# Side-chain swaps in a minibinder for a Chloroflexota protein

The target was a dinitrogenase iron-molybdenum cofactor biosynthesis domain-containing protein from Chloroflexota.

Target sequence: MKIVVTADGNDLDAQVSPFFGRCPTYVLVDTDTLEFEAIANPAAAARGGAGVRAAQFVVEQGAGAVLTGNVGPNAYYVLRSANVPIYRTGEGTVRQAVEAYKSGALQAAQQANVQPHAGMGGFGRRSMSGGA

Starting binder sequence: MTKEELARARLRILRRRARRAGRLREFETMRRFARRAMREGDLERALRYIREFAFEWLGIPLP

Here is the predicted structure of the unmutated complex.
Amino acid sequence: MKIVVTADGNDLDAQVSPFFGRCPTYVLVDTDTLEFEAIANPAAAARGGAGVRAAQFVVEQGAGAVLTGNVGPNAYYVLRSANVPIYRTGEGTVRQAVEAYKSGALQAAQQANVQPHAGMGGFGRRSMSGGA
Amino acid sequence: MTKEELARARLRILRRRARRAGRLREFETMRRFARRAMREGDLERALRYIREFAFEWLGIPLP
């Protein structure tokens, strides 16, 4: 299966980027063979709309999953609409993120609770969308 | 002021802003990446992560 990892460099030893829409590079990795291709993110310099543009681009690359640190609501919507799951990564290399994905250690991003930490007394649990 | 001191000061200020905006989880994710960059001496990368988080998630344009 082909997956996309957001990265600050062009190979499996590059650092994972914490940003989906403005990372410099997408590293496409075949999880079975570990063959990879590094592709410049065409949306990295966009003044606005980078998340939507980047998500559309990633979908066009045939990604079956996205591994990234954070993903904004606009990008999340595009990826979800294309049935592309998003997994959150910690810091480390692209290789480490791929290994964590394959072992089932990464946590899937759920539909974001878009209420600001309306944190002035929110009572719901964010993780409860879908019933536990 | 050194770049390291700037990064630390910005992280402190942005944490409060992120909490108020409901973005604390995203802030903490970015902070772990920025702190890793700082430990590696890559202060330009750390400052880039901080600036990009502020703009993308909080709408704050930092220089």

All structures and outcomes here are the expectations of a structure prediction model, and real binding may differ.

Mutant 1. Swapping the binder's arginine 48 to phenylalanine left predicted affinity about the same. This traded a positive charge on helix 3 for an aromatic ring, but neither version could be placed reliably on the target. The starting sequence remained the working design.

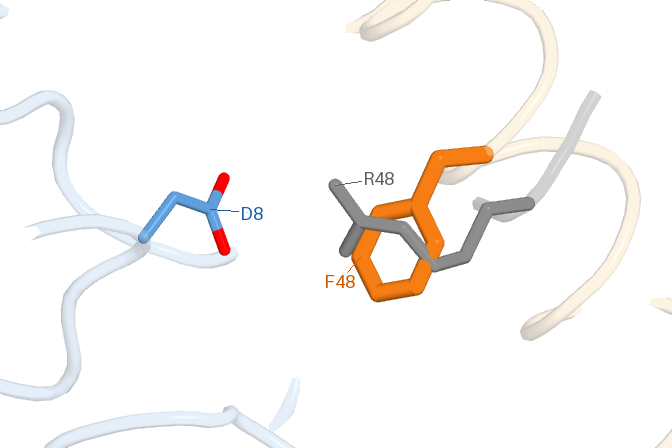
Arginine 48 to phenylalanine near target Asp8, with the old side chain in gray, the new one in orange and the target in blue. The close-ups each come from a single predicted structure, whose polar contacts are dashed; some don't hold up in repeat predictions, and the text doesn't count them.

Mutant 2. Changing tyrosine 49 to phenylalanine was predicted to impair binding, and the swap was dropped. Only a hydroxyl group was removed from helix 3, which suggested that it mattered, though without a trustworthy pose for either design its partner was unknown.

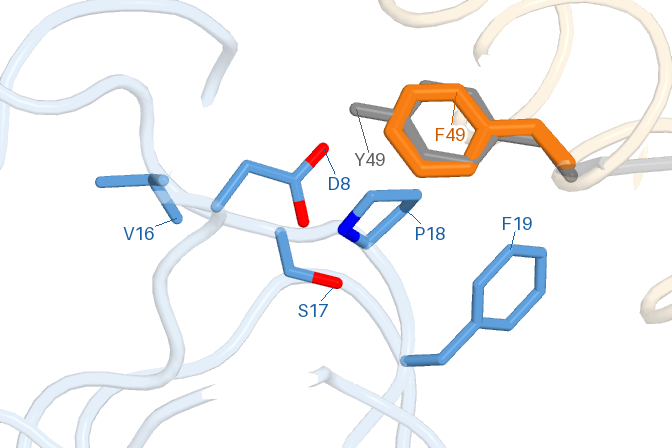
Tyrosine 49 to phenylalanine, with target Asp8, Val16, Ser17, Pro18 and Phe19.

Mutant 3. Two swaps on helix 2, threonine 29 to isoleucine and arginine 36 to glutamine, made little difference by the score. One added hydrophobic surface and the other removed a charge, yet the binder still found no definite position. Neither was kept.

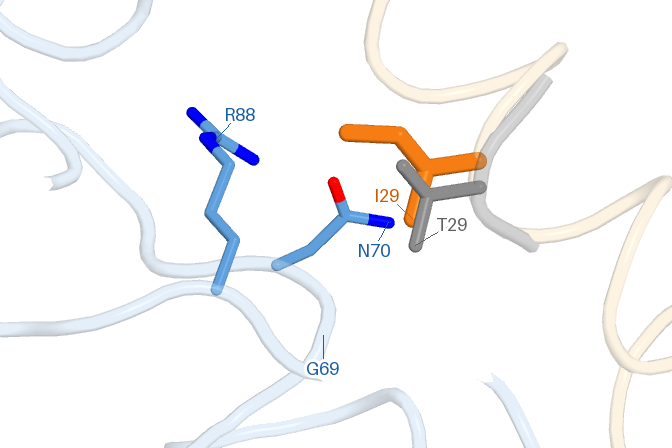
Threonine 29 to isoleucine beside target Gly69, Asn70 and Arg88.

Mutant 4. With glutamate 52 to isoleucine and glutamate 56 to tyrosine, predicted affinity increased, and a credible pose appeared. On binder helix 3, Ile52 lay against the target's Phe19. Tyr56 leaned on and hydrogen-bonded to target Arg22, and also made a backbone-to-backbone hydrogen bond with target Ser129. Replacing two carboxylates with more hydrophobic groups probably made this helix face easier to bury, though neither swap was tested alone. Both entered the working design.

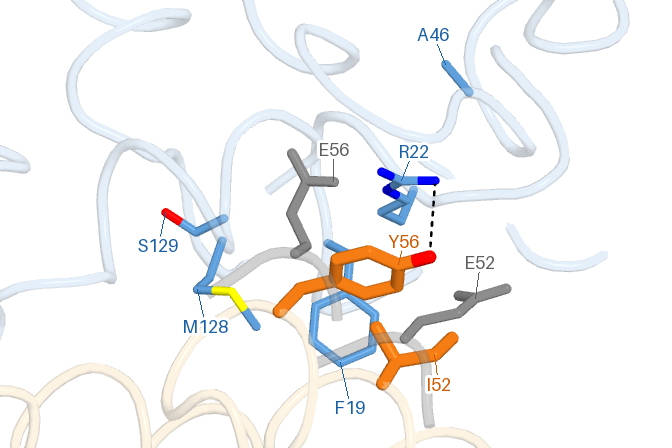
Glutamate 52 to isoleucine and glutamate 56 to tyrosine, with target Phe19, Arg22, Ala46, Met128 and Ser129.

Mutant 5. Arginine 36 to tyrosine was predicted to boost binding. The arginine on helix 2 had rested against target Glu91, whereas the tyrosine covered both Glu91 and Gly92, and the binder shifted its position. Glycine leaves the backbone exposed, so a flat ring may have suited this loop better than a flexible, charged chain. Tyr36 was carried forward.

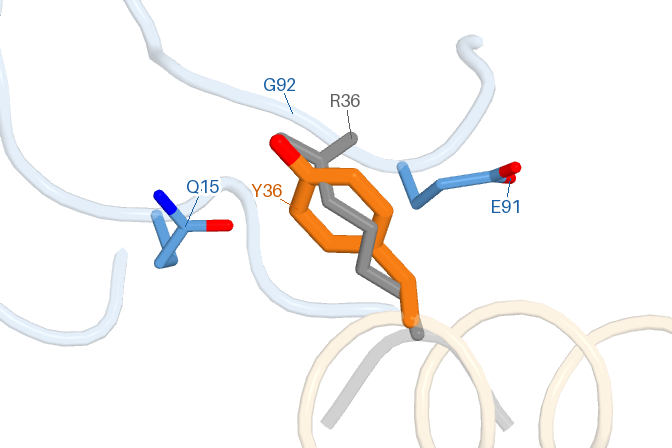
Arginine 36 to tyrosine near target Gln15, Glu91 and Gly92.

Mutant 6. Arginine 23 to histidine, together with tyrosine 49 to phenylalanine, was far inferior by the score and was discarded. In the working design, Arg23 on helix 2 only grazed target Val114, while Tyr49 hydrogen-bonded to target Asp8 and nestled against Asp8, Pro18 and Phe19. The mutant had no dependable pose. Phenylalanine cannot make that hydrogen bond and had already done harm alone, so it was the likelier cause, although the histidine may have contributed.

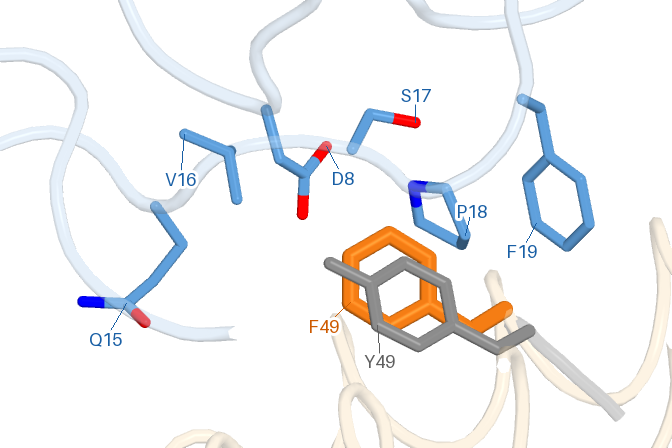
Tyrosine 49 to phenylalanine, with target Asp8 and the stretch from Gln15 to Phe19.

Mutant 7. Pairing phenylalanine 33 to tyrosine with arginine 45 to alanine was predicted to diminish binding greatly. Phe33 on helix 2 had sat among the target's Val16, Ser17, Pro18, Gly69, Gly90 and Glu91, and Arg45 on helix 3 had touched target Gln15. The mutant could no longer be placed with confidence. An added hydroxyl may have crowded the pocket, or alanine may have given up a useful contact, but the two effects could not be separated. Neither swap was retained.

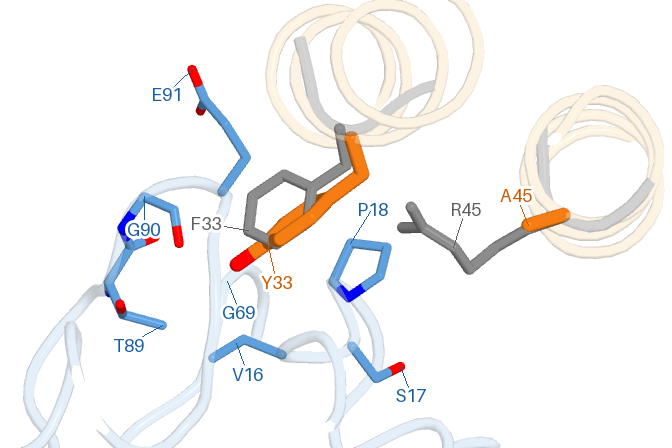
The phenylalanine 33 to tyrosine and arginine 45 to alanine mutant overlaid on the earlier pose, with target Val16 to Pro18, Gly69 and Thr89 to Glu91.

Mutant 8. With phenylalanine 33 to isoleucine alone, predicted affinity decreased sharply and the pose became uncertain. Isoleucine is also hydrophobic, but it is shorter and branched, and it probably could not span the target loops that the flat ring had reached. Phe33 stayed.

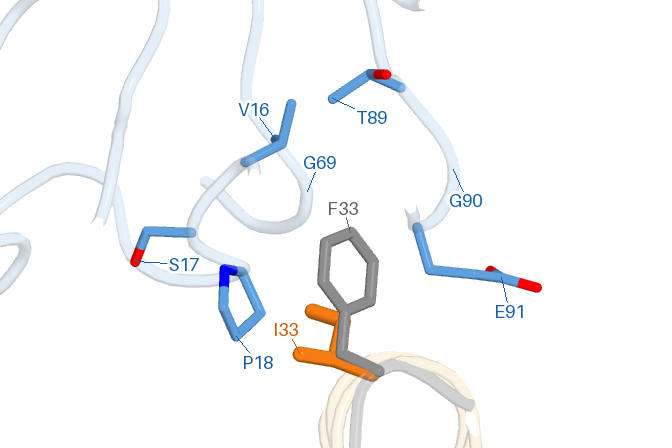
Phenylalanine 33 to isoleucine overlaid on the earlier pose, among target Val16 to Pro18, Gly69 and Thr89 to Glu91.

Mutant 9. Tryptophan 57 to aspartate was predicted to improve binding greatly. The tryptophan on helix 3 had pressed against target Asn70 and Ala132. The aspartate instead touched Gly131 and hydrogen-bonded to the backbone of Ala132, at the end of the target chain. Elsewhere, binder Thr29 gained a hydrogen bond to target Asn70, and binder Arg25 met target Asn113. Removing the bulky ring may have freed Asn70 for a polar partner and let helix 2 settle. This became the working design.

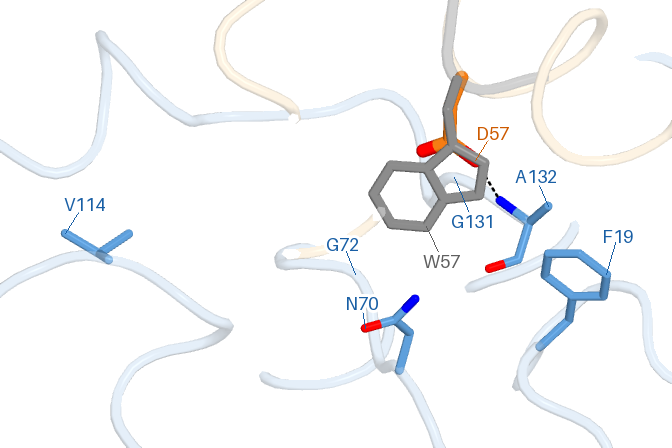
Tryptophan 57 to aspartate, with target Phe19, Asn70, Gly72, Val114, Gly131 and Ala132.

Mutant 10. Arginine 35 to glutamate left predicted binding essentially unchanged and was not adopted. Neither side chain held a lasting contact with the target, which probably explains why this spot on helix 2 tolerated a reversal of charge.

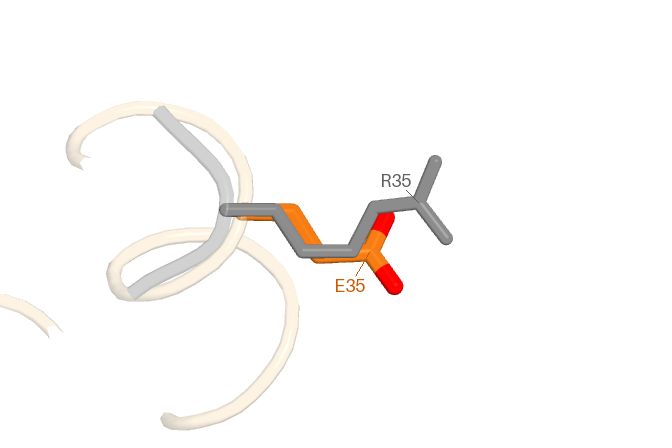
Arginine 35 to glutamate, with no target residue near enough to draw.

Mutant 11. Tyrosine 36 to glutamate was predicted to impair binding severely. The ring that had covered target Glu91 and Gly92 was gone, and no reliable pose remained. Besides losing that surface, the swap would have put a negative charge near Glu91, where repulsion was plausible. The working design kept its tyrosine.

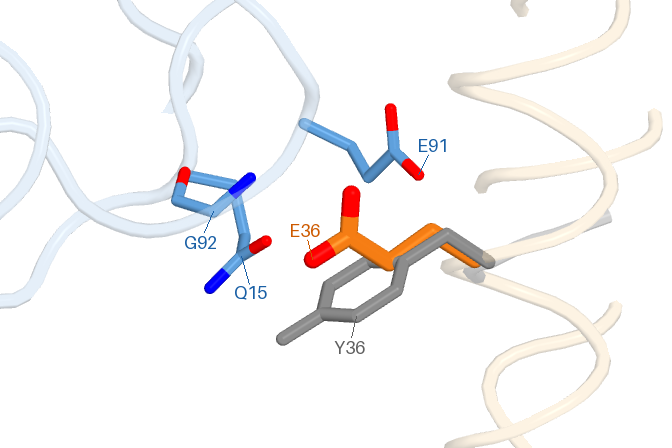
Tyrosine 36 to glutamate superimposed on the earlier pose, near target Gln15, Glu91 and Gly92.

Mutant 12. Combining arginine 23 to threonine with arginine 35 to glutamate came out about level by the score. Arg23 had skimmed target Arg126 and Ser127, and the threonine just reached target Arg125, while position 35 still had no steady partner. Binder Arg25 lost its contact with target Asn113 at no evident cost, suggesting that this edge of the interface contributed little. The pair was set aside.

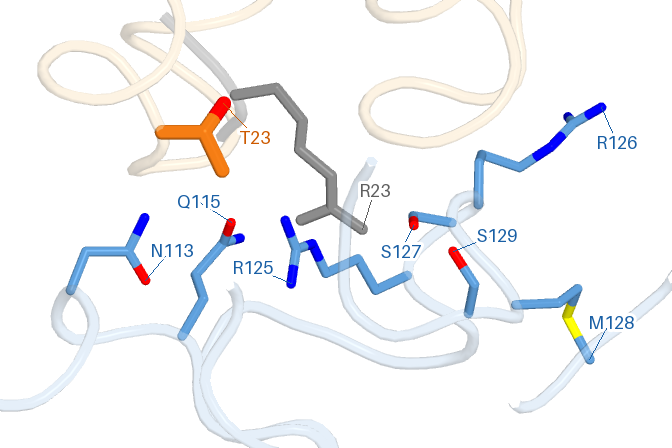
Arginine 23 to threonine, with target Asn113, Gln115 and Arg125 to Ser129.

Mutant 13. Arginine 39 to proline made predicted affinity decrease steeply, and it was rejected. The arginine had only brushed target Glu91, too slight a contact to explain why the mutant lacked a clear pose. Proline has no backbone amide hydrogen and fits poorly in most helical positions, so it more likely distorted helix 2, which carried Phe33 and Tyr36.

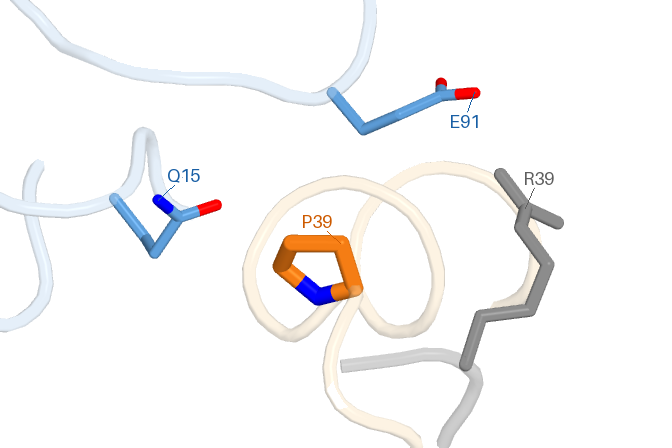
Arginine 39 to proline laid over the earlier pose, with target Gln15 and Glu91.

Mutant 14. Arginine 23 to tryptophan had no appreciable effect on predicted binding. Glancing contacts with target Arg126 and Ser127 gave way to equally faint ones with Pro73 and Ser129, and binder Arg25 again parted from target Asn113. The large ring apparently found no pocket to fill, and Arg23 stayed.

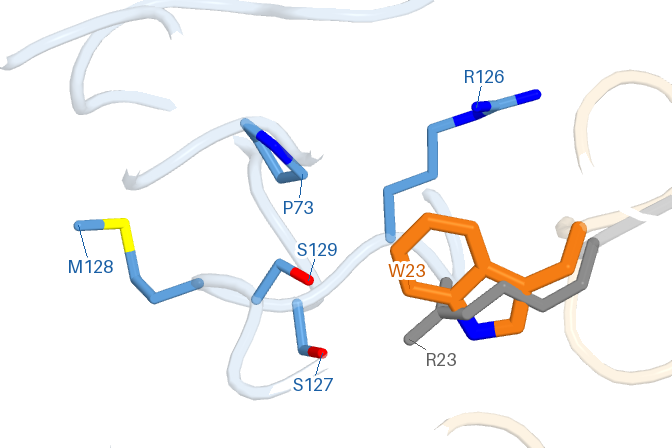
Arginine 23 to tryptophan near target Pro73 and Arg126 to Ser129.

Mutant 15. After glutamate 26 to serine, predicted affinity held roughly steady. This helix 2 residue stopped packing against target Asn70 but kept its backbone hydrogen bond to it, and binder Arg25 lost touch with target Asn113. A bond made through the backbone needs no particular side chain, which may explain the tolerance. The working design was unchanged.

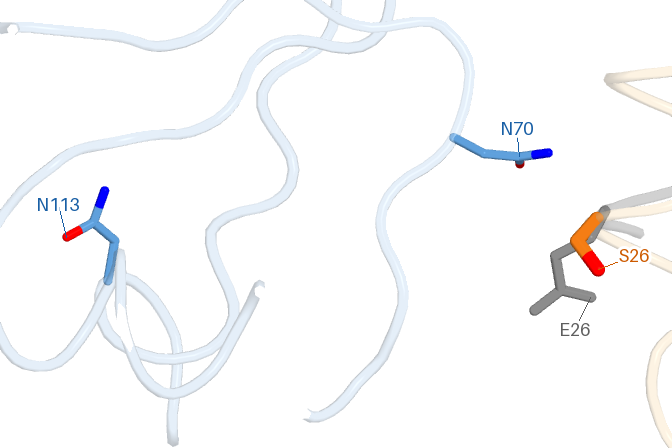
Glutamate 26 to serine beside target Asn70 and Asn113.

Mutant 16. Phenylalanine 53 to leucine plus tyrosine 56 to alanine was predicted to diminish binding drastically. Phe53 had packed against target Phe19, and Tyr56 had lain along target Arg22 and hydrogen-bonded to it. With both rings gone from helix 3, the binder had no convincing placement. Lost packing and the missing hydrogen bond were likely causes, but each swap's share was unknown. Both were dropped.

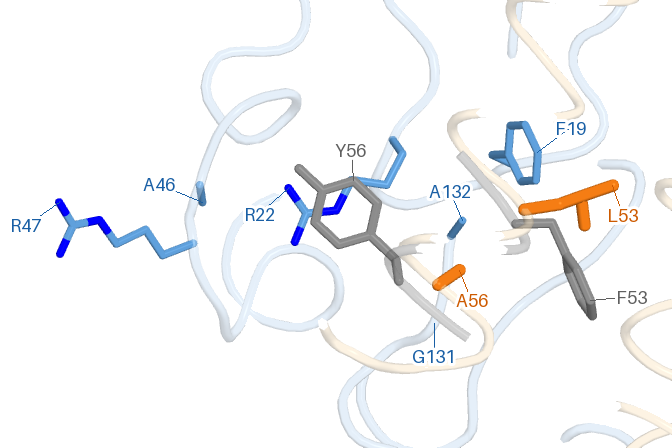
Phenylalanine 53 to leucine and tyrosine 56 to alanine overlaid on the earlier pose, with target Phe19, Arg22, Ala46, Arg47, Gly131 and Ala132.

Mutant 17. Tyrosine 49 to phenylalanine with isoleucine 52 to aspartate was far inferior by the score and was not kept. The first swap removed the hydroxyl that bonded to target Asp8. The second put a charge where Ile52 had fitted against target Phe19 and Arg22, and no settled pose survived. Aspartate might pair with an arginine, but burying it beside a phenyl ring is usually costly. Either swap, or both, could have driven the loss.

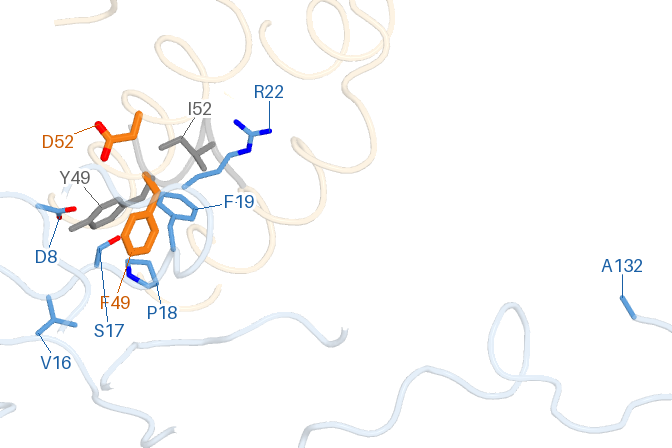
Tyrosine 49 to phenylalanine and isoleucine 52 to aspartate, with target Asp8, Val16 to Phe19, Arg22 and Ala132.

The best design overall was mutant 9, which carried arginine 36 to tyrosine, glutamate 52 to isoleucine, glutamate 56 to tyrosine and tryptophan 57 to aspartate. It was far superior to the start by the score, and its interface was predicted with confidence.

Final binder sequence: MTKEELARARLRILRRRARRAGRLREFETMRRFARYAMREGDLERALRYIRIFAFYDLGIPLP

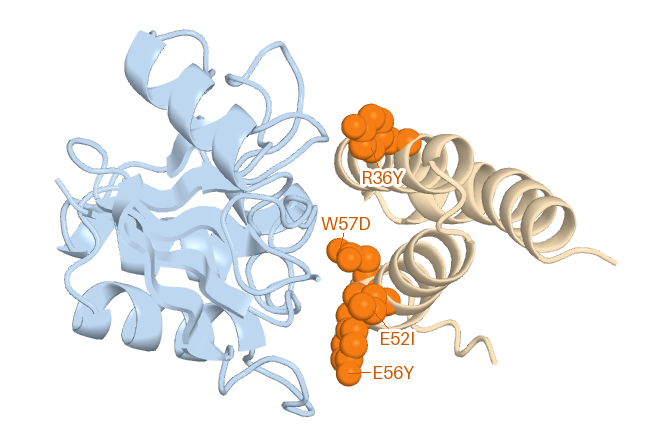
The whole final complex, with the target in pale blue, the binder in pale orange and the side chains that differ from the start as orange spheres.

For this target, the predictions favored a binder that laid aromatic and hydrophobic side chains from helices 2 and 3 across the target's loops. On helix 2, that meant phenylalanine at 33, in the pocket between target Pro18, Gly69 and Gly90, and tyrosine at 36, over target Glu91 and Gly92. On helix 3, Tyr49, Ile52 and Phe53 gathered around target Phe19, joined by Met30 from helix 2, while Tyr56 engaged target Arg22. The evidence for positions 52, 53 and 56 came only from paired swaps.

Polar groups completed the modelled fit. Target Asp8 took a hydrogen bond from binder Tyr49 and a salt bridge from Arg48, and binder Thr29 hydrogen-bonded to target Asn70 and Arg88. At binder position 57, a small aspartate able to bond to the target's backbone was strongly preferred to tryptophan. Binder positions 23, 26 and 35 tolerated substitutions without gain. The predictions argued against removing the Tyr49 hydroxyl, putting isoleucine at 33, glutamate at 36 or proline at 39, stripping the rings from 53 and 56 together, and leaving both 52 and 56 acidic.